The surface this nanobody covers on its target, a YCII-related domain-containing protein from Harpellales, combines helix, strand and loop. Much of it is hydrophobic, with a few charged side chains among the leucines.

Target sequence: MGEKTKKMFIAFIRDYTDSECLSRRMASLKPHLADVKKLMKSKVFHSGSVMLNDEGKLCGSIIYLNADSEQEVREIIEKDMFYKNNVWDKDSIIIQKVAIPRL

Starting nanobody: QVQLQESGGGLEQPGGSLRLSCATSGVLVYLFDMGWYRQAPGKQRELVATFAWDLDKNYADFVEGRFTISRDNAKNTVYLQMNGLRPEDTAVYYCHAKDAFPILLPRPDYWGQGTQVTVSS

Computed backbone of the complex, before any changes:
């Protein structure tokens, strides 16, 4: 039996759009990045991007996670300080299983 | 077009204070690793302080707690508060921005035109 390989998921998450959201994001950034670093060490976090709107302003996050299930991904997202502090719009979260082609 | 405009330099006495500003347009400062460098005549440009996109701050050893870098996201501006000025701080001070989220490598970076700081002996 071959080496077990985790599945990969993308999480597409928009920020709330109120005028105070950027302030909440900056106040939450260090604990958020601390959690990302832990997930990088455990190889759960694969990669991520910030989303920018047409004005070049932050409007969300896209993250790729190695996980066993969509439920595990949702639990990871819900523990993040961006979720807890209402940076990430809780009704905007899209989780999709993906595969990255070799090119 | 990215533009970095420094201001706040001038002539000061030893032990005095200056606050440098870097007004930025064409980009949002919180998406960049921001920094201050200085160059005295006949010397190489050297790092003074950085304010990274992830809020980490770093200072050169010669700063010795005298300078503070800060960022105002609403004004899209980065500052260098310089206290306890010494004659050896005399230099042109440059604002620097390096894209924290580039699509391509190497990471694009930008420099201002500089502001002169002169500390009398």
């Amino acid at each position: 039996m071959g080496e077990k390989t985790k599945k990969m998921f993308i999480a597409f998450i928009r920020d709330y759009t109120d005028s105070e959201c950027l302030s909440r994001r900056m106040a939450s950034l260090k604990p958020h990045l601390a959690d990302v670093k832990k997930l990088m060490k455990s190889k759960v976090f694969h990669s991520g991007s910030v989303m920018l709107n047409d004005e070049g302003k932050l409007c969300g996050s896209i993250i790729y996670l190695n996980a066993d299930s969509e439920q595990e991904v949702r639990e990871i997202i819900e523990k993040d300080m961006f979720y807890k502090n209402n940076v990430w719009d809780k009704d905007s979260i899209i989780i999709q299983k993906v595969a990255i082609p070799r090119l | 077009q990215v533009q970095l405009q420094e201001s706040g330099g001038g002539l000061e006495q030893p032990g005095g204070s200056l606050r440098l500003s870097c007004a930025t347009s064409g980009v949002l400062v919180y998406l960049f690793d921001m920094g201050w460098y200085r160059q005295a005549p006949g010397k190489q440009r050297e790092l003074v302080a950085t304010f990274a996109w992830d809020l980490d701050k770093n200072y050169a050893d010669f700063v010795e707690g005298r300078f503070t870098i800060s960022r105002d996201n609403a004004k899209n501006t980065v500052y260098l508060q310089m206290n306890g000025l010494r004659p050896e701080d005399t230099a042109v001070y440059y604002c620097h921005a390096k894209d924290a989220f580039p699509i391509l490598l190497p990471r694009p970076d930008y420099w201002g035109q500089g502001t002169q700081v002169t500390v009398s002996s």

Residues are numbered sequentially along each chain, not by an antibody convention. The target presents L22, M26, L29, K30 and L33 in helix, V50 and L52 in strand, and E55, G56, K57 and L58 in a loop.

In the binder's CDR1, L28 rests against target K57, Y30 against target L22, M26 and L58, and L31 against target L52 and L58. In CDR2, W53 meets target L33, L55 meets target L29 and K30, and D56 forms a salt bridge with target K30. In CDR3, F101 lies on target V50.

Every structure and outcome here comes from a computed prediction of how the chains fit together, not from measurement. All swaps are made in the binder, each time on the best version so far, called the working design.

## Design 1: L104G and P108E

What do L104G and P108E together do to affinity for the target?

They raise the predicted affinity, and both enter the working design. Neither CDR3 position holds a lasting contact with the target before or after, so the contacts do not explain the gain. Because the swaps come together, neither can take the credit alone.

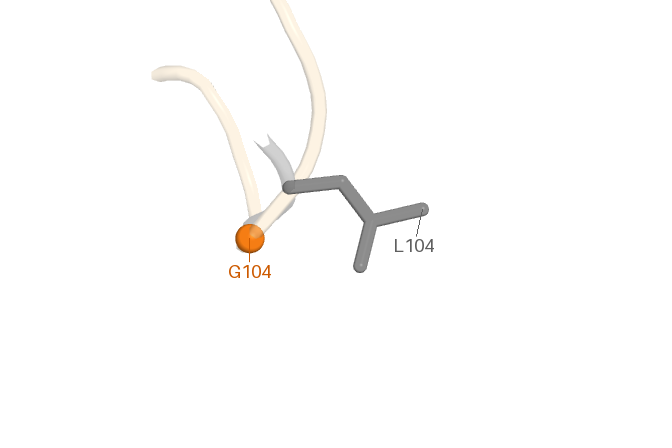
L104G, with no target residue near enough to draw; close-ups show the old side chain in gray, the new one in orange and target residues in blue. Throughout, dashed lines are the polar contacts of just the one model drawn; the discussion ignores those that don't recur across predictions.

## Design 2: Y30E

Which direction does affinity move with Y30E?

Steeply downward, in the prediction. The CDR1 tyrosine lies against target L22, M26 and L58, whereas the glutamate variant cannot be placed reliably on the target. A carboxylate is probably a poor match for these oily side chains. Y30 stays.

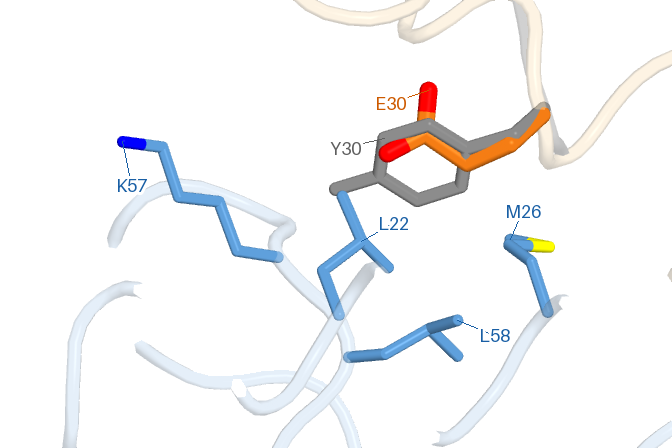
Y30E, laid onto the earlier design's pose, with target L22, M26, K57 and L58.

## Design 3: F101V

With F101V, does the binder become less sticky toward the target?

Yes, it is predicted to be less sticky. Phenylalanine reaches from CDR3 to target V50, but valine keeps no steady contact. Valine is hydrophobic too, so the likely problem is its shorter reach. F101 stays.

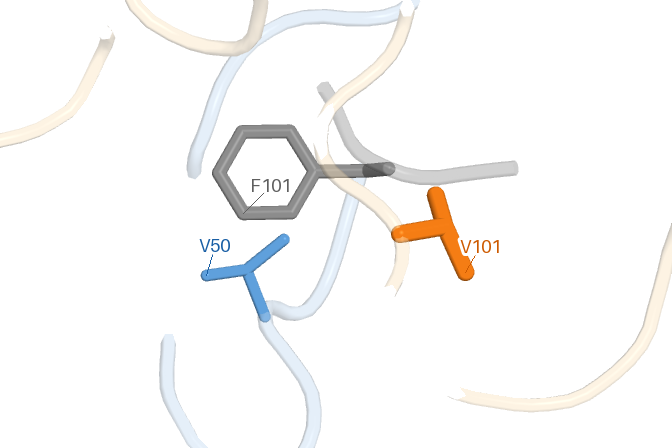
F101V beside target V50.

## Design 4: Y30T

What does Y30T do to affinity?

It greatly reduces the computed affinity and is dropped. No dependable binding arrangement emerges. Threonine has a hydroxyl, like tyrosine, but is presumably too small to span target L22, M26 and L58 as the ring does.

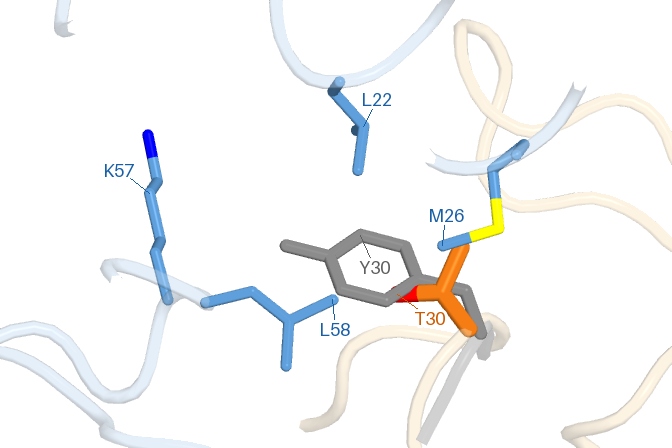
Y30T with target L22, M26, K57 and L58.

## Design 5: D54I

Which way does affinity move with D54I?

Far downward, by prediction, so D54 stays. This CDR2 aspartate only grazes target L29, K30 and L33, yet with isoleucine the binder's placement becomes uncertain. Such light contacts do not explain the loss. Aspartate often stabilizes tight turns, and a branched isoleucine might distort the loop.

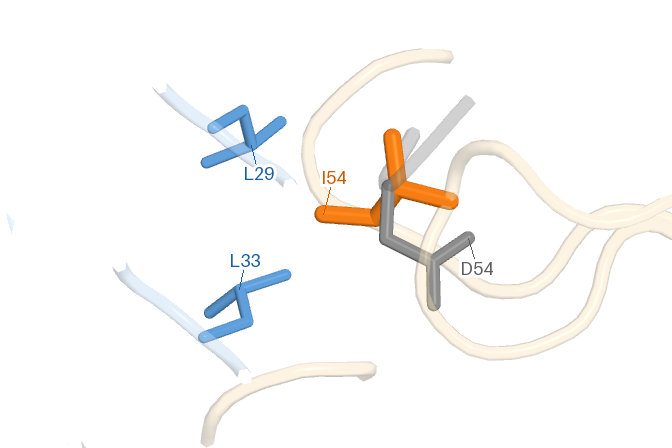
D54I near target L29 and L33.

## Design 6: L55G and G104L

Do L55G and G104L make the binder less sticky?

Yes, much less sticky in the prediction, and neither is kept. In the working design, binder L55 rests on target M26 and L29, while G104 has no steady partner. The variant finds no convincing placement. Glycine removes a hydrophobic side chain and may loosen CDR2, but its effect cannot be separated from the return of leucine at 104.

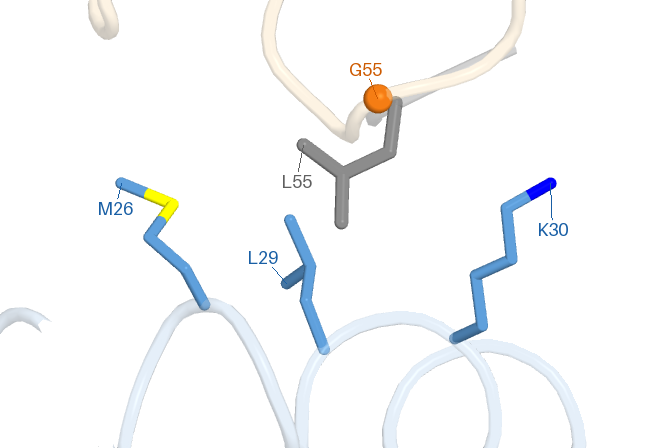
L55G, laid onto the earlier design's pose, with target M26, L29 and K30.

## Design 7: L28Q

What effect does L28Q have on affinity?

It raises the predicted affinity and joins the working design. Glutamine lies against target K57 as leucine did, and nearby in CDR1, Y30 gains a hydrogen bond to the backbone of target L58. The benefit may therefore be indirect, with a polar residue at 28 letting the tyrosine settle better.

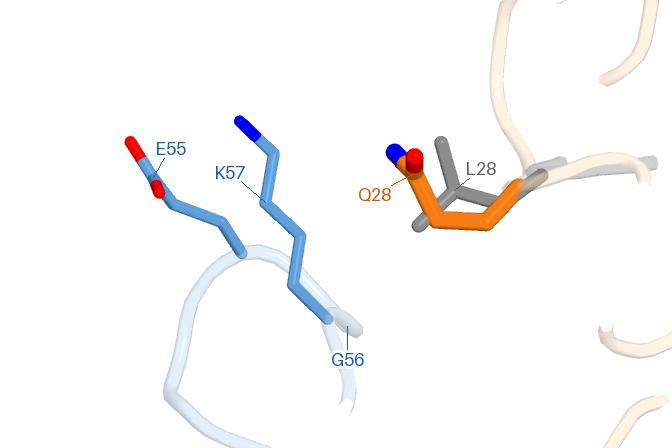
L28Q beside target E55, G56 and K57.

## Design 8: Y30M

Where does affinity go with Y30M?

Sharply downward, as modelled, and the swap is discarded. Methionine still touches target L22 and M26 but loses both the packing and the hydrogen bond at target L58. Binder L55 also leaves target M26. Hydrophobic character alone seems insufficient at position 30.

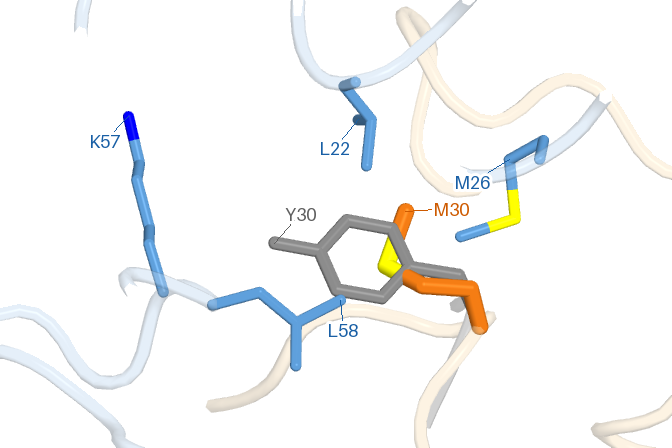
Y30M with target L22, M26, K57 and L58.

## Design 9: Y30F

Is the binder less sticky with Y30F?

Yes, it is predicted to be far less sticky, so tyrosine stays. The ring still meets target L22, M26 and L58, but the hydrogen bond disappears with the hydroxyl. Binder Q28 bonds to the target's L58 backbone instead, yet binder L31 loses target L52 and L58, and binder L55 loses target M26. The hydroxyl may hold CDR1 in a position that lets other residues pack.

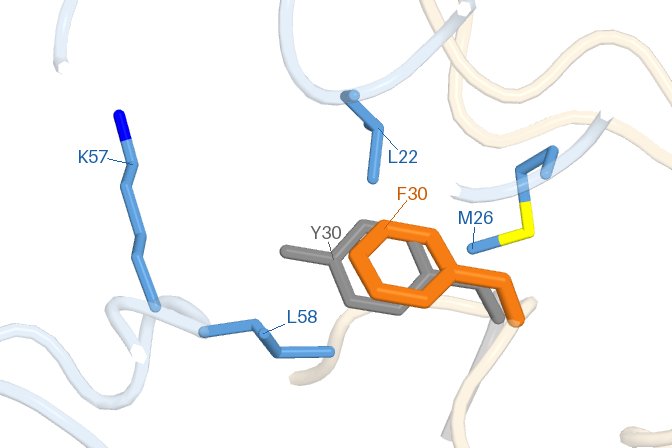
Y30F with target L22, M26, K57 and L58.

## Design 10: Y30R

What does Y30R do to affinity?

It cuts the predicted affinity heavily and is set aside. The binder no longer has a well-defined place on the target. Arginine is long and can donate hydrogen bonds, but its charge and flexibility probably suit target L22, M26 and L58 poorly.

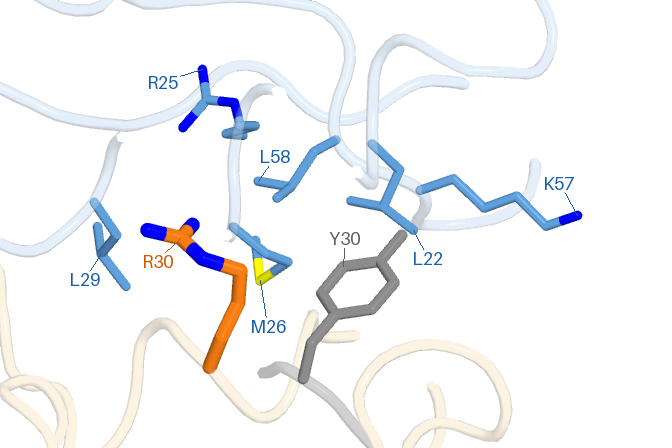
Y30R with target L22, R25, M26, L29, K57 and L58.

## Design 11: K57T

Which direction does affinity move with K57T in the binder's CDR2?

Hardly anywhere: the predicted affinity stays about the same. Neither lysine nor threonine makes a lasting target contact here, which fits the lack of effect. The working design keeps its lysine.

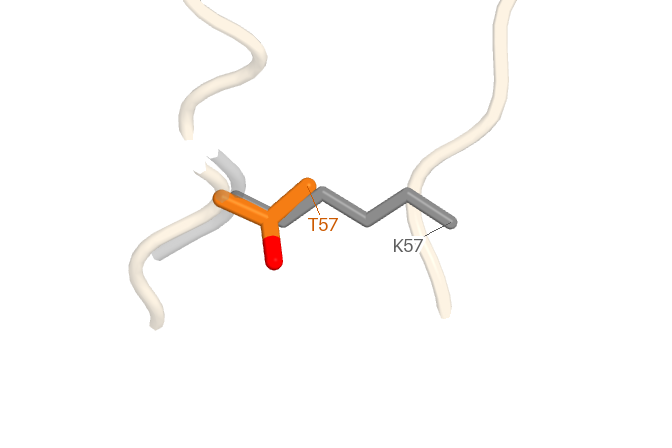
Binder K57T, with no target residue near enough to draw.

## Design 12: P102E

Does P102E leave the binder less sticky?

No, it is predicted to be stickier, and the swap is carried forward. Neither proline nor glutamate engages the target steadily, and elsewhere binder L55 loses its contact with target M26, so the contacts do not account for the gain. Removing proline may let CDR3 relax next to F101.

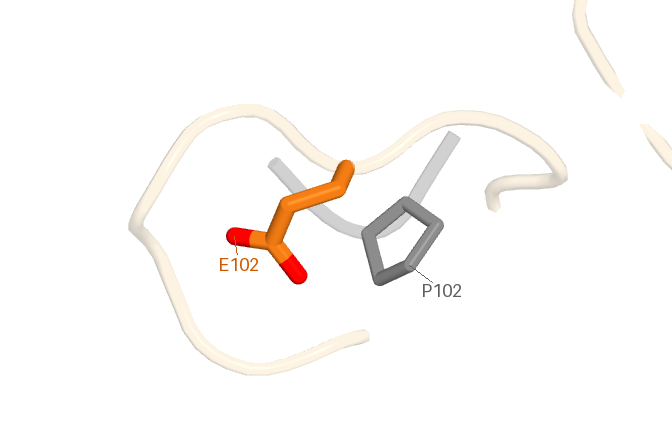
P102E, with no target residue near enough to draw.

## Design 13: F101D

What happens to affinity with F101D?

The computed affinity falls, and F101 stays. Like valine, aspartate fails to maintain the contact with target V50. Both results suggest that reaching this strand takes a large nonpolar side chain.

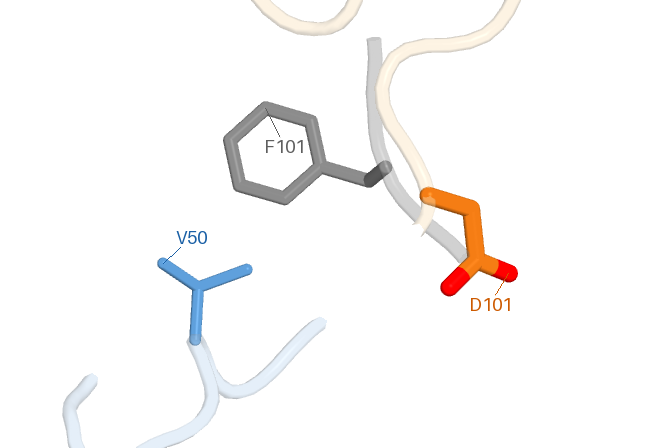
F101D beside target V50.

## Design 14: Y30W

Which way does Y30W move affinity?

A long way down, in the prediction, so it is not kept. Tryptophan touches target M26, L52 and L58, giving up target L22 and the backbone hydrogen bond. Binder L31 also loses target L52 and L58, which suggests that the larger ring displaces its neighbor.

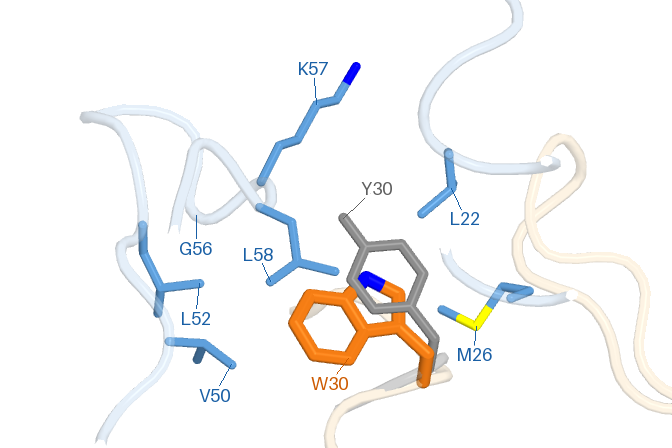
Y30W with target residues including L22, M26, L52 and L58.

## Design 15: W53S

With W53S, does the binder become less sticky?

Yes, less sticky as modelled, and W53 stays. The CDR2 tryptophan lies on target L33, while serine only brushes target L29. A small polar side chain probably leaves this hydrophobic part of the helix uncovered.

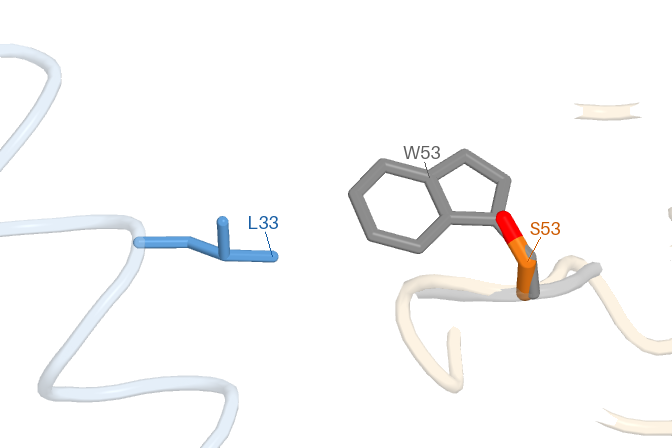
W53S beside target L33.

## Design 16: L55K

What does L55K do to affinity?

It reduces the predicted affinity and is dropped. Binder L55 now rests on target L29 and K30. Lysine trades that packing for a hydrogen bond to the backbone of target M26, while binder W53 picks up target L29. These additions apparently do not repay the loss, and a positive charge near target K30 may add to the cost.

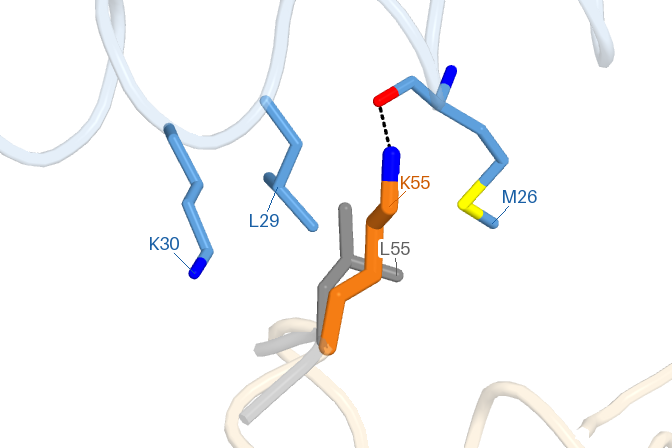
L55K with target M26, L29 and K30.

## Design 17: Q28D

In which direction does Q28D take affinity?

Downward, by prediction, so Q28 stays. Aspartate keeps the contact with target K57 and adds a salt bridge to it, so the contacts alone do not explain the decline. One possibility is that the ion pair returns less than it costs to strip water from the two charges.

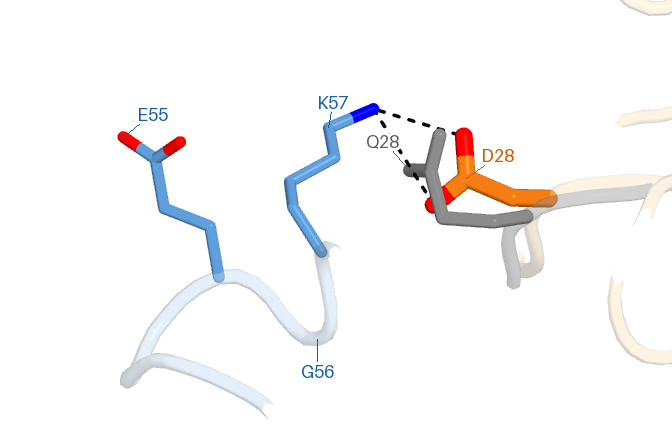
Q28D beside target E55, G56 and K57.

## Design 18: L31P and D54N

Is the binder less sticky with L31P and D54N together?

Yes, it is expected to be much less sticky, and neither swap is kept. Proline loses the leucine's contacts with target L52 and L58, and binder Y30 loses both target L22 and its hydrogen bond to target L58. Asparagine grazes target L29, K30 and L33 as aspartate did. The pattern suggests a disturbed CDR1, though neither swap is tested alone.

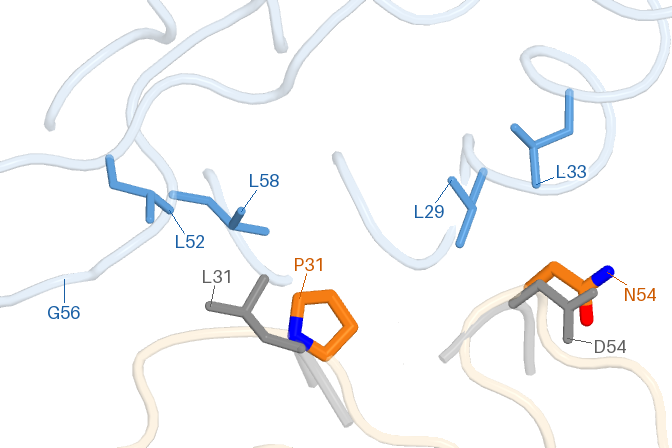
L31P and D54N with target L29, L33, L52, G56 and L58.

## What this target wants

The best design overall carries L28Q, P102E, L104G and P108E. Its interface is modelled with confidence, and it is predicted to bind far better than the starting nanobody.

Final sequence: QVQLQESGGGLEQPGGSLRLSCATSGVQVYLFDMGWYRQAPGKQRELVATFAWDLDKNYADFVEGRFTISRDNAKNTVYLQMNGLRPEDTAVYYCHAKDAFEIGLPREDYWGQGTQVTVSS

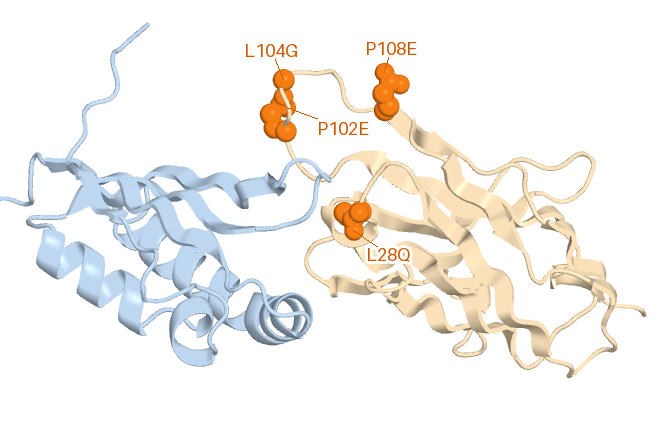
The whole final complex, with the target in pale blue, the binder in pale orange and side chains that differ from the start as orange spheres.

Above all, the predictions favor tyrosine at binder position 30, where it packs against target L22, M26 and L58 and hydrogen-bonds to the L58 backbone. Every replacement tried fares far worse, even phenylalanine. Beside it, they favor glutamine over leucine or aspartate at 28, facing target K57, and the best design retains L31 against target L52 and L58.

Along the target helix, the predictions favor substantial hydrophobic side chains: binder W53 on target L33, and binder L55 on target L29 and K30. On the strand, they favor binder F101 against target V50. Binder D56 keeps its salt bridge to target K30, though no swap tests its value.

They argue against shrinking or charging these hydrophobic anchors, against isoleucine in place of binder D54, and against assuming that a new salt bridge or hydrogen bond must help. Away from direct contact, they favor E102 and the G104 and E108 pair in the binder's CDR3, for reasons the contacts leave open.